The binder covers an exposed face of the β-sheet of a nuclear transport factor 2 family protein from Flavobacteriaceae, along with one edge of that sheet and the neighbouring helix. The surface mixes isoleucines and valines with charged side chains, and its edge strand offers backbone groups for pairing.

The target sequence is MRTTLILLLVFLQYNSFAQGDTSLSEIEKINRTIFLYIDGTANGEPEKVKQAFHPDFNLYSVTEQDSLQVWRGEDYISKIKIGEKSKRIGRVISIDFEHNTAIAKAEIVIPNFRIFTDYFLLLKYKGSWKIIHKSYTYRDF

The starting design, a minibinder of 74 residues, is MTVAELLAAGRALPKEGKHAASVLWRDAETGELVGLLFYSDEPVTFPRSTTTDETAALDEGLEAAREALERRAQ

The predicted pose of the binder on its target:
């Protein structure tokens, strides 16, 4: 009975997708990709961050000395300590997409510390949305 | 209005357009989405957070969501 119920729930979910809204909207898919990044960094899950980004991604910011700072994506991911939790609250401020390309803006609130503002460029190819570029800044509080 | 009522009202809105904004937050500790994506045919953005106090930041989002639903209901 319990195994049958679980299979029925999965089957009912599949049938709902087939009969009505059969897939997540592109907006929902883009939001999911962004939250793979946010959750991956919050919970020490570098595999989620890898899933959210294109393999050749970088992070960009401008220093207080007005210089470009670039973090190579591989280096960034390598610093995520597996299983180490970091409290943070992520909110998507805006998404704008056209066909297979998108821009998005998010806020990452780190309690009692600072609020990051992230700008993402995303592409959809081979069935999934990937972040190819992130530039960011923050506000101290 | 309760958070559950707010989410139900927001989820009844159309999911159409190529722009969206979030008025609430996803809790990174639990993975629970406590929020809404508001869809639009025109560019849209919602107020920025003004505090790093966790409770106050969430209250800002809840109030922004309530106001957005009231505007759309008119």
């Amino acid at each position: 009975m319990r195994t049958t119920l679980i299979l029925l729930l999965v089957f009912l979910q599949y049938n709902s997708f087939a009969q009505g809204d059969t897939s997540l909207s592109e907006i929902e898919k883009i939001n999911r990709t962004i939250f793979l990044y946010i959750d991956g960094t919050a919970n020490g899950e570098p595999e989620k961050v890898k899933q959210a980004f294109h393999p050749d991604f970088n992070l960009y910011s401008v220093t207080e000395q007005d210089s470009l700072q670039v973090w190579r994506g591989e280096d960034y991911i390598s610093k995520i300590k597996i299983g180490e939790k970091s409290k943070r609250i992520g909110r998507v401020i805006s998404i704008d997409f056209e066909h297979n390309t998108a821009i998005a803006k998010a806020e990452i609130v780190i309690p009692n510390f600072r609020i990051f503002t992230d700008y993402f460029l995303l592409l959809k190819y081979k069935g999934s949305w990937k972040i190819i570029h992130k530039s960011y800044t923050y506000r101290d509080f | 209005m309760t958070v559950a009522e707010l989410l139900a009202a927001g989820r009844a809105l159309p999911k159409e357009g190529k722009h969206a904004a979030s008025v609430l937050w996803r809790d990174a500790e639990t993975g629970e989405l406590v929020g809404l994506l508001f869809y639009s045919d025109e560019p849209v953005t919602f107020p920025r957070s003004t505090t790093t106090d966790e409770t106050a930041a969430l209250d800002e989002g809840l109030e922004a969501a309530r106001e957005a639903l009231e505007r759309r209901a008119q």

Nothing here is measured experimentally: every structure is predicted, and every effect is judged by computation. In the starting model, the binder's first strand pairs with target Val92, Ile95 and Phe97, while its second strand rests against the target helix. A long binder loop then crosses the sheet towards target Asn112. Each mutant is built on, and compared with, the best design so far, called the reference.

The first mutant, A20W/V44Y, leaves predicted affinity essentially unchanged. Like the alanine it replaces in the first strand, Trp20 touches target Ile27 and pairs with the backbone of Ile95, but it also lies against Asn31 and Ile95. Binder position 44 stays marginal. The binder shifts and loses its backbone bond to target Phe97, which may offset the added surface.

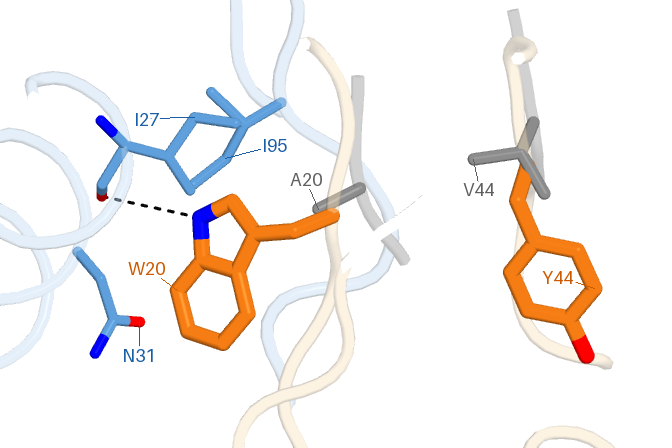
A20W/V44Y near target Ile27, Asn31 and Ile95, with old side chains in gray, new ones in orange and target residues in blue, as in all the close-ups. Each close-up shows one of several predicted models, with close polar atoms joined by dashes; the discussion ignores those that don't recur across predictions.

K18W/A21Q/W25M is predicted to diminish binding, and the model cannot place this binder reliably. In the reference, binder Lys18 forms a salt bridge with target Glu98, which tryptophan cannot supply. Binder Ala21 only grazes the edge strand and Trp25 has no lasting target contact, though either could matter for the binder's shape.

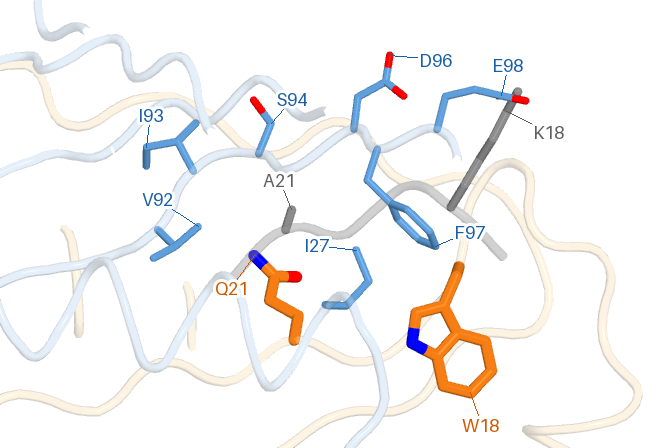
K18W and A21Q laid onto the earlier pose, near target Ile27, Val92 to Ser94 and Asp96 to Glu98.

With Y39L/R48K/T52V, computed binding holds steady. Leu39, in the second strand, gives up a hydrogen bond to target Ser25 but still meets Ile27. In the loop, Lys48 preserves the positive charge near target Arg139, and Val52 keeps the backbone pairing with Asn112. The pose shifts, but the hydroxyls of binder Tyr39 and Thr52 appear dispensable.

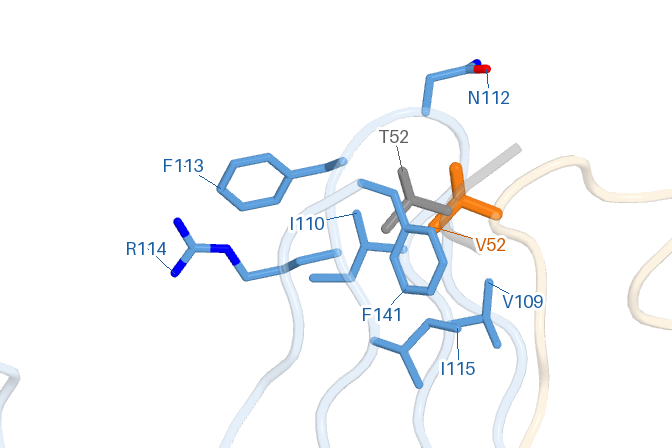
T52V near target Val109, Ile110, Asn112 to Ile115 and Phe141.

S22A/L37F/E54A likewise makes little difference to predicted affinity. Binder Ala22 retains the backbone bond to target Val92, and Phe37 trades contact with Glu28 for Phe35 on the target helix. Ala54, in the binder's second helix, loses the salt bridge to target Lys87. Gains and losses may cancel in the shifted pose.

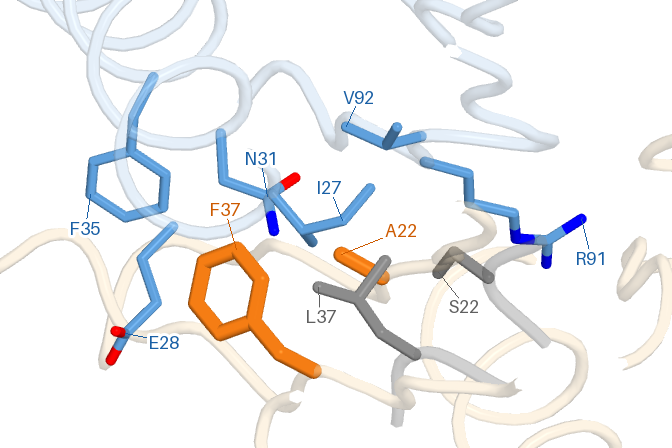
L37F and S22A near target Ile27, Glu28, Asn31, Phe35, Arg91 and Val92.

Computed binding goes down for A21M/T45M, whose placement on the target becomes uncertain. Binder Ala21 and Thr45 both sit near target Ile93 and Ser94 with hardly any contact. Long methionines could crowd the edge strand, but the contacts do not establish this.

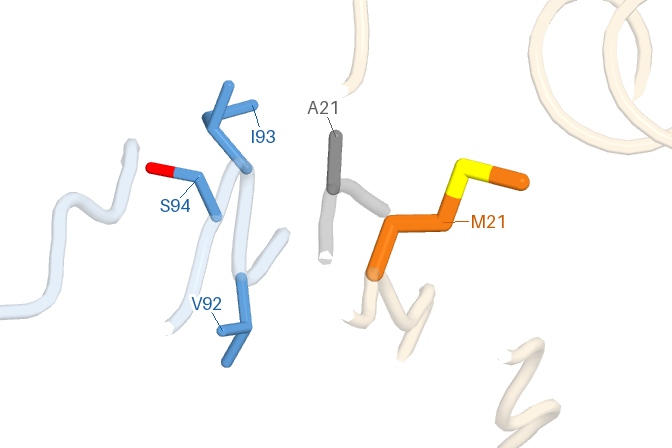
A21M near target Val92, Ile93 and Ser94.

Predicted affinity decreases with K15F/E29W, again without a dependable model of the complex. Binder Lys15, in the loop before the first strand, forms a salt bridge with target Glu28, whereas binder Glu29 makes no stable contact. Losing that charge pair is a plausible cause, although the tryptophan's effect is not separable.

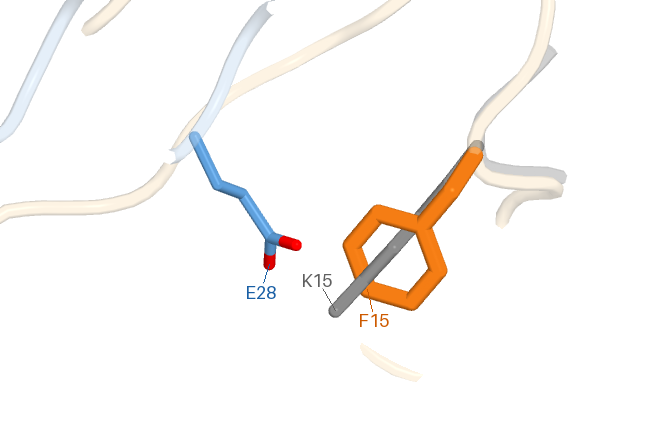
K15F laid onto the earlier pose, near target Glu28.

A20G/L24K/G35T is predicted to boost binding greatly and becomes the reference. Gly20 gives up contact with target Ile27 but keeps the backbone bond to Ile95. Lys24, replacing a barely engaged leucine further along the strand, lies against target Phe35 and forms a salt bridge with Asp39, while binder Thr35 only brushes target Asn31. As the pose shifts, binder Ser22 gains a hydrogen bond to target Asn31 and binder Phe46 settles against target Ile93. Glycine may let the strand seat better, and lysine offers both an aliphatic stem and a charge, but no substitution is isolated.

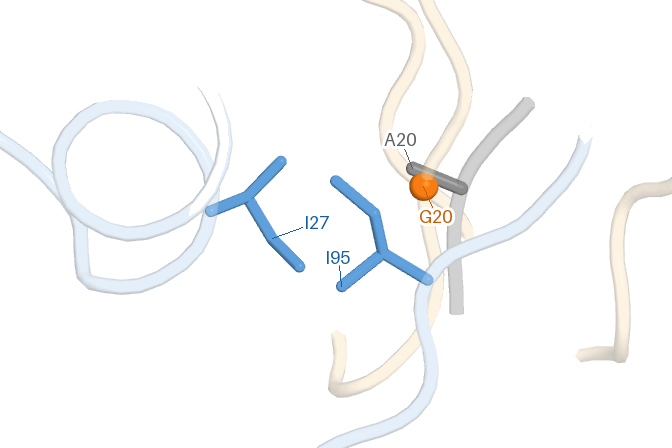
A20G near target Ile27 and Ile95.

Against this new reference, R48Y/E60L lowers computed binding. Binder Arg48 lies against target Arg139 despite their like charges; Tyr48 instead meets target Ile93 and hydrogen-bonds to Lys105. Neighbouring binder Ser49 loses its bond to target Arg91 and its contact with Ile115, suggesting a less well seated loop. Binder position 60 remains at the fringe of target Arg91.

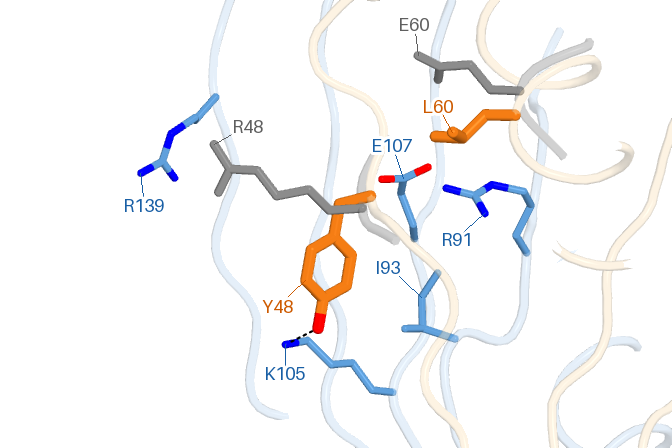
R48Y/E60L near target Arg91, Ile93, Lys105, Glu107 and Arg139.

G20Q/F46V/R48Y is also predicted to diminish binding. Gln20 adds contacts with target Ile27, Asn31 and Ile95, but binder Ser22 loses its bond to target Asn31, and the salt bridge from binder Lys15 to target Glu28 breaks. Val46 still touches target Ile93 but lacks the phenylalanine's backbone bond, and Tyr48 again turns to target Lys105. Extra contacts at one position evidently need not improve the whole.

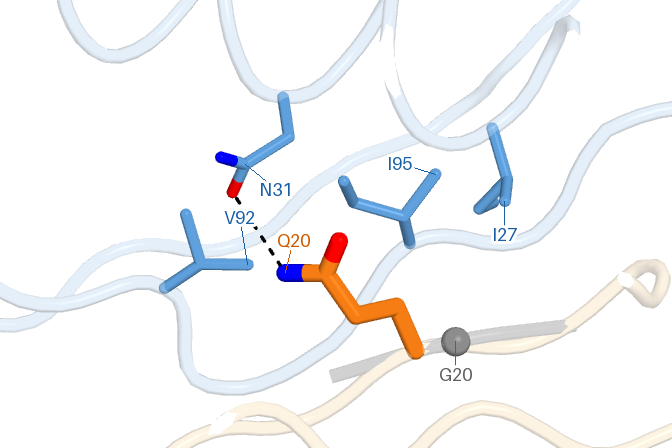
G20Q near target Ile27, Asn31, Val92 and Ile95.

For Y39N/F46W, predicted affinity stays about level. Binder Asn39 keeps contact with target Ile27 and hydrogen-bonds to Ser25. Trp46 preserves the backbone pairing with target Ile93 and extends to Arg91. Both sites seem to tolerate a change in size, and the reference is retained.

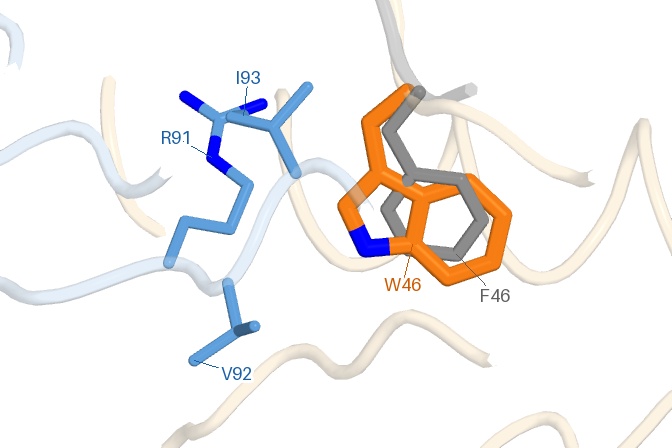
F46W near target Arg91, Val92 and Ile93.

Computed binding goes down sharply with K15A/A21D/L58I. Ala15 forfeits the salt bridge to target Glu28, and Asp21 brings a charge beside target Val92 and Ile93 without finding a partner. Ile58, in the second helix, touches target Ile89 as the leucine does. The lost charge pair and a strand poorly suited to aspartate could both contribute.

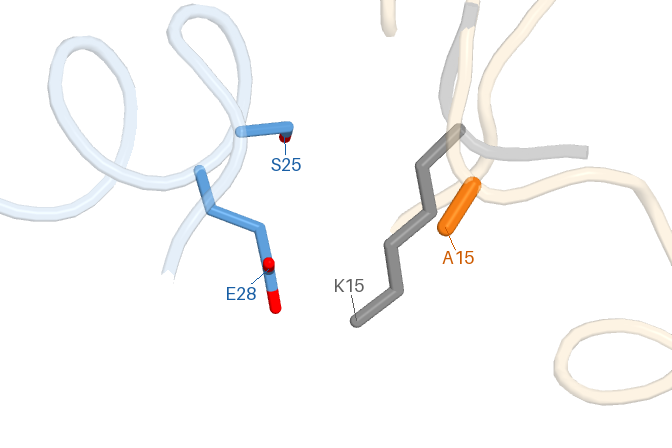
K15A near target Ser25 and Glu28.

The mutant T50E/L58S decreases predicted affinity. Binder Glu50, in the loop, approaches target Arg139 but forms no salt bridge, remaining as peripheral as the threonine. Ser58 all but loses the leucine's contact with target Ile89, probably because a small polar side chain covers that hydrophobic spot poorly.

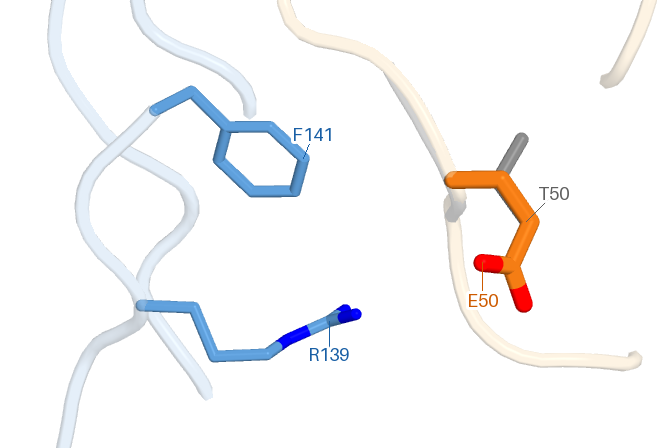
T50E near target Arg139 and Phe141.

V23T/F46W/E60A brings computed binding down as well. Binder Thr23 largely loses the valine's contact with target Arg91, Trp46 keeps the phenylalanine's interactions with target Ile93, and Ala60 stays marginal. Since Trp46 is tolerated alongside Y39N, suspicion falls on the other substitutions, which place a hydroxyl and remove a negative charge near target Arg91.

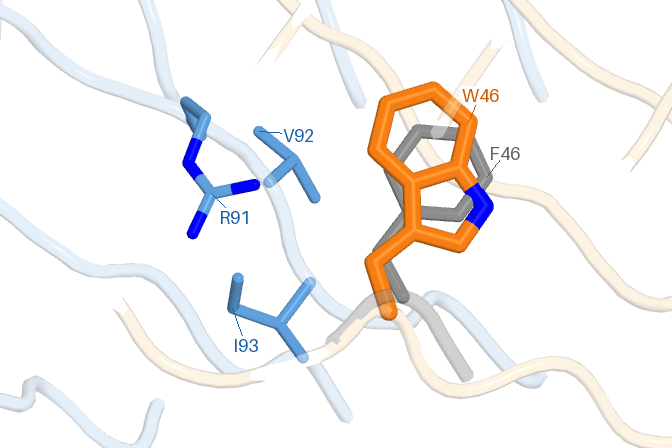
F46W near target Arg91, Val92 and Ile93.

R48H/T51R is predicted to diminish binding. His48 hydrogen-bonds to target Glu107 but leaves Arg139, and Arg51 only skims target Val109 and Ile115. Next along the loop, binder Thr52 loses contact with target Val109, Asn112 and Arg114. Together with the lysine and tyrosine mutants, this suggests that a long, flexible, basic residue at binder position 48 seats the loop best.

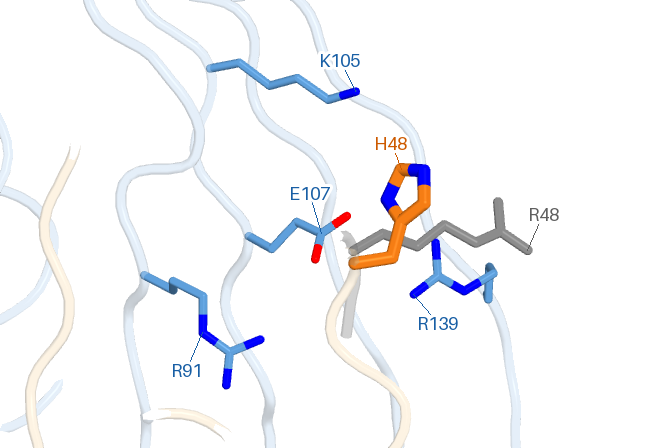
R48H near target Arg91, Lys105, Glu107 and Arg139.

Predicted affinity increases with F46L/S49L, which is carried forward as the reference. Leu46 keeps the backbone bond to target Ile93 and lies against both Ile93 and Arg91. Leu49 gives up the serine's side-chain hydrogen bonds, retains its backbone bonds to target Glu107 and Arg139, and fills the space among Arg91, Glu107, Val109 and Ile115. Binder Arg48 gains a salt bridge with target Glu107, while binder Lys24 loses its bridge to target Asp39. The stems of charged side chains can help line a hydrophobic pocket, which may explain why leucine suits this site, although neither substitution is tested alone.

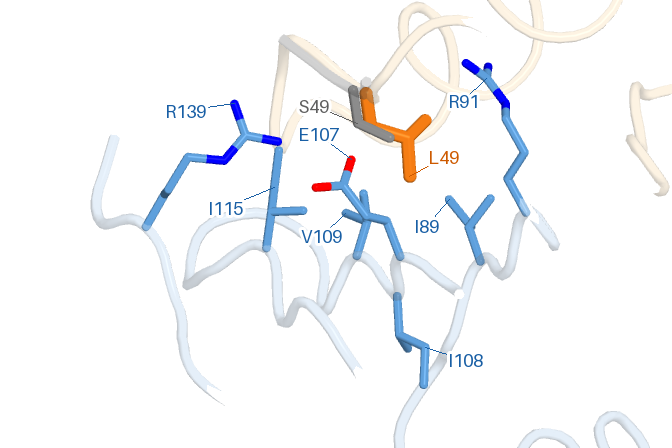
S49L near target Ile89, Arg91, Glu107 to Val109, Ile115 and Arg139.

Built on this design, A21V/Y39R/T45S causes a large decrease in predicted affinity. Binder Val21 and Ser45 remain only lightly engaged with the edge strand, and Arg39 keeps the tyrosine's contact with target Ile27 but not with Glu28. Binder Lys15 loses its salt bridge to target Glu28, and binder Val23 leaves target Arg91, suggesting a disturbance along the first strand.

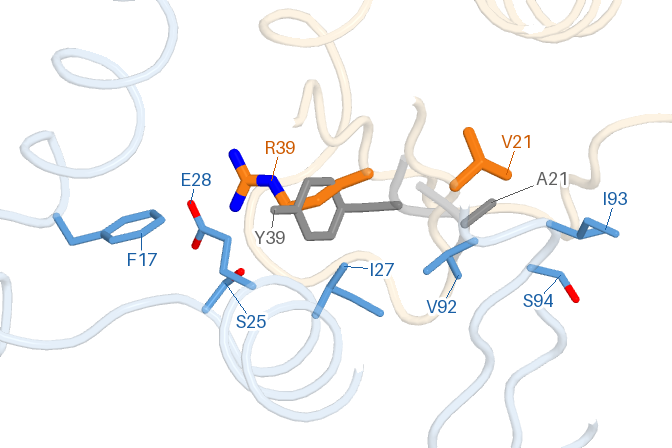
Y39R and A21V, with the old binder laid onto the new pose, near target Phe17, Ser25, Ile27, Glu28 and Val92 to Ser94.

With A21V/A73Q, computed binding goes down steeply. Binder position 73 makes no steady target contact before or after, so Val21 is the likelier cause. It presses against target Ile93, the pose shifts, and binder Ser22 and Val23 lose their respective interactions with target Asn31 and Arg91. Every mutant that enlarges Ala21 fares worse, which suggests that close strand pairing needs a small residue here.

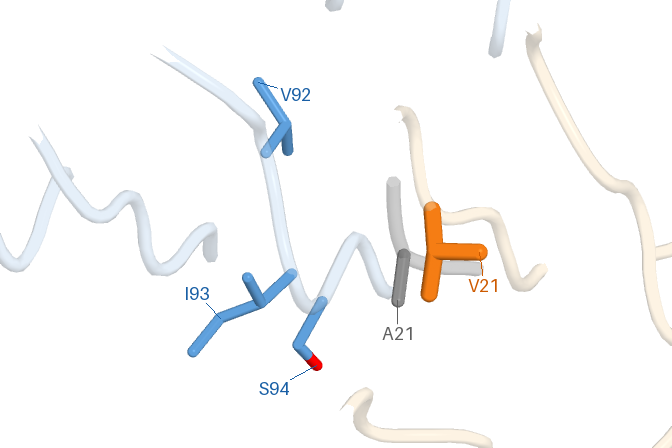
A21V near target Val92, Ile93 and Ser94.

The best design overall carries A20G/L24K/G35T/F46L/S49L. Its interface is modelled with confidence, and its predicted affinity is far above that of the starting design.

Its sequence is MTVAELLAAGRALPKEGKHGASVKWRDAETGELVTLLFYSDEPVTLPRLTTTDETAALDEGLEAAREALERRAQ

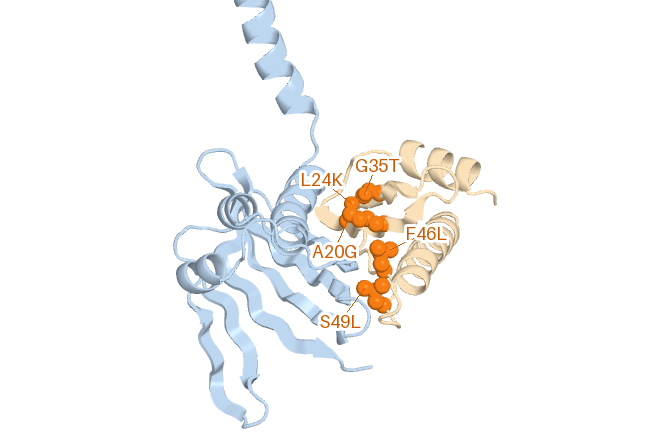
The final complex, with the target in pale blue, the binder in pale orange and the side chains that differ from the start as orange spheres.

For this target, the predictions favor a binder that pairs closely with the edge strand, through backbone bonds from Lys18, Gly20, Ser22 and Leu46 to target Phe97, Ile95, Val92 and Ile93, respectively. The best model has small side chains at binder positions 20 to 22, with the evidence strongest for Ala21; position 20 also accommodates tryptophan. Binder lysines at 15 and 18 complement target Glu28 and Glu98, and binder Lys24 and Leu37 cover the target helix.

Across the sheet, the predictions favor hydrophobic side chains at binder positions 23, 46 and 49 around target Arg91, with Leu49 reaching Val109 and Ile115, and leucine at binder position 58 against target Ile89. A long basic residue suits binder position 48 beside target Glu107, despite nearby positive charges. Binder positions 39 and 52 are more permissive, with Thr52 and Val52 both pairing with the backbone of target Asn112. Because substitutions always come in combination, the cautions are inferences: avoid enlarging binder Ala21, removing the charges of Lys15 and Lys18, placing a ring at position 48, or making positions 23 and 58 polar.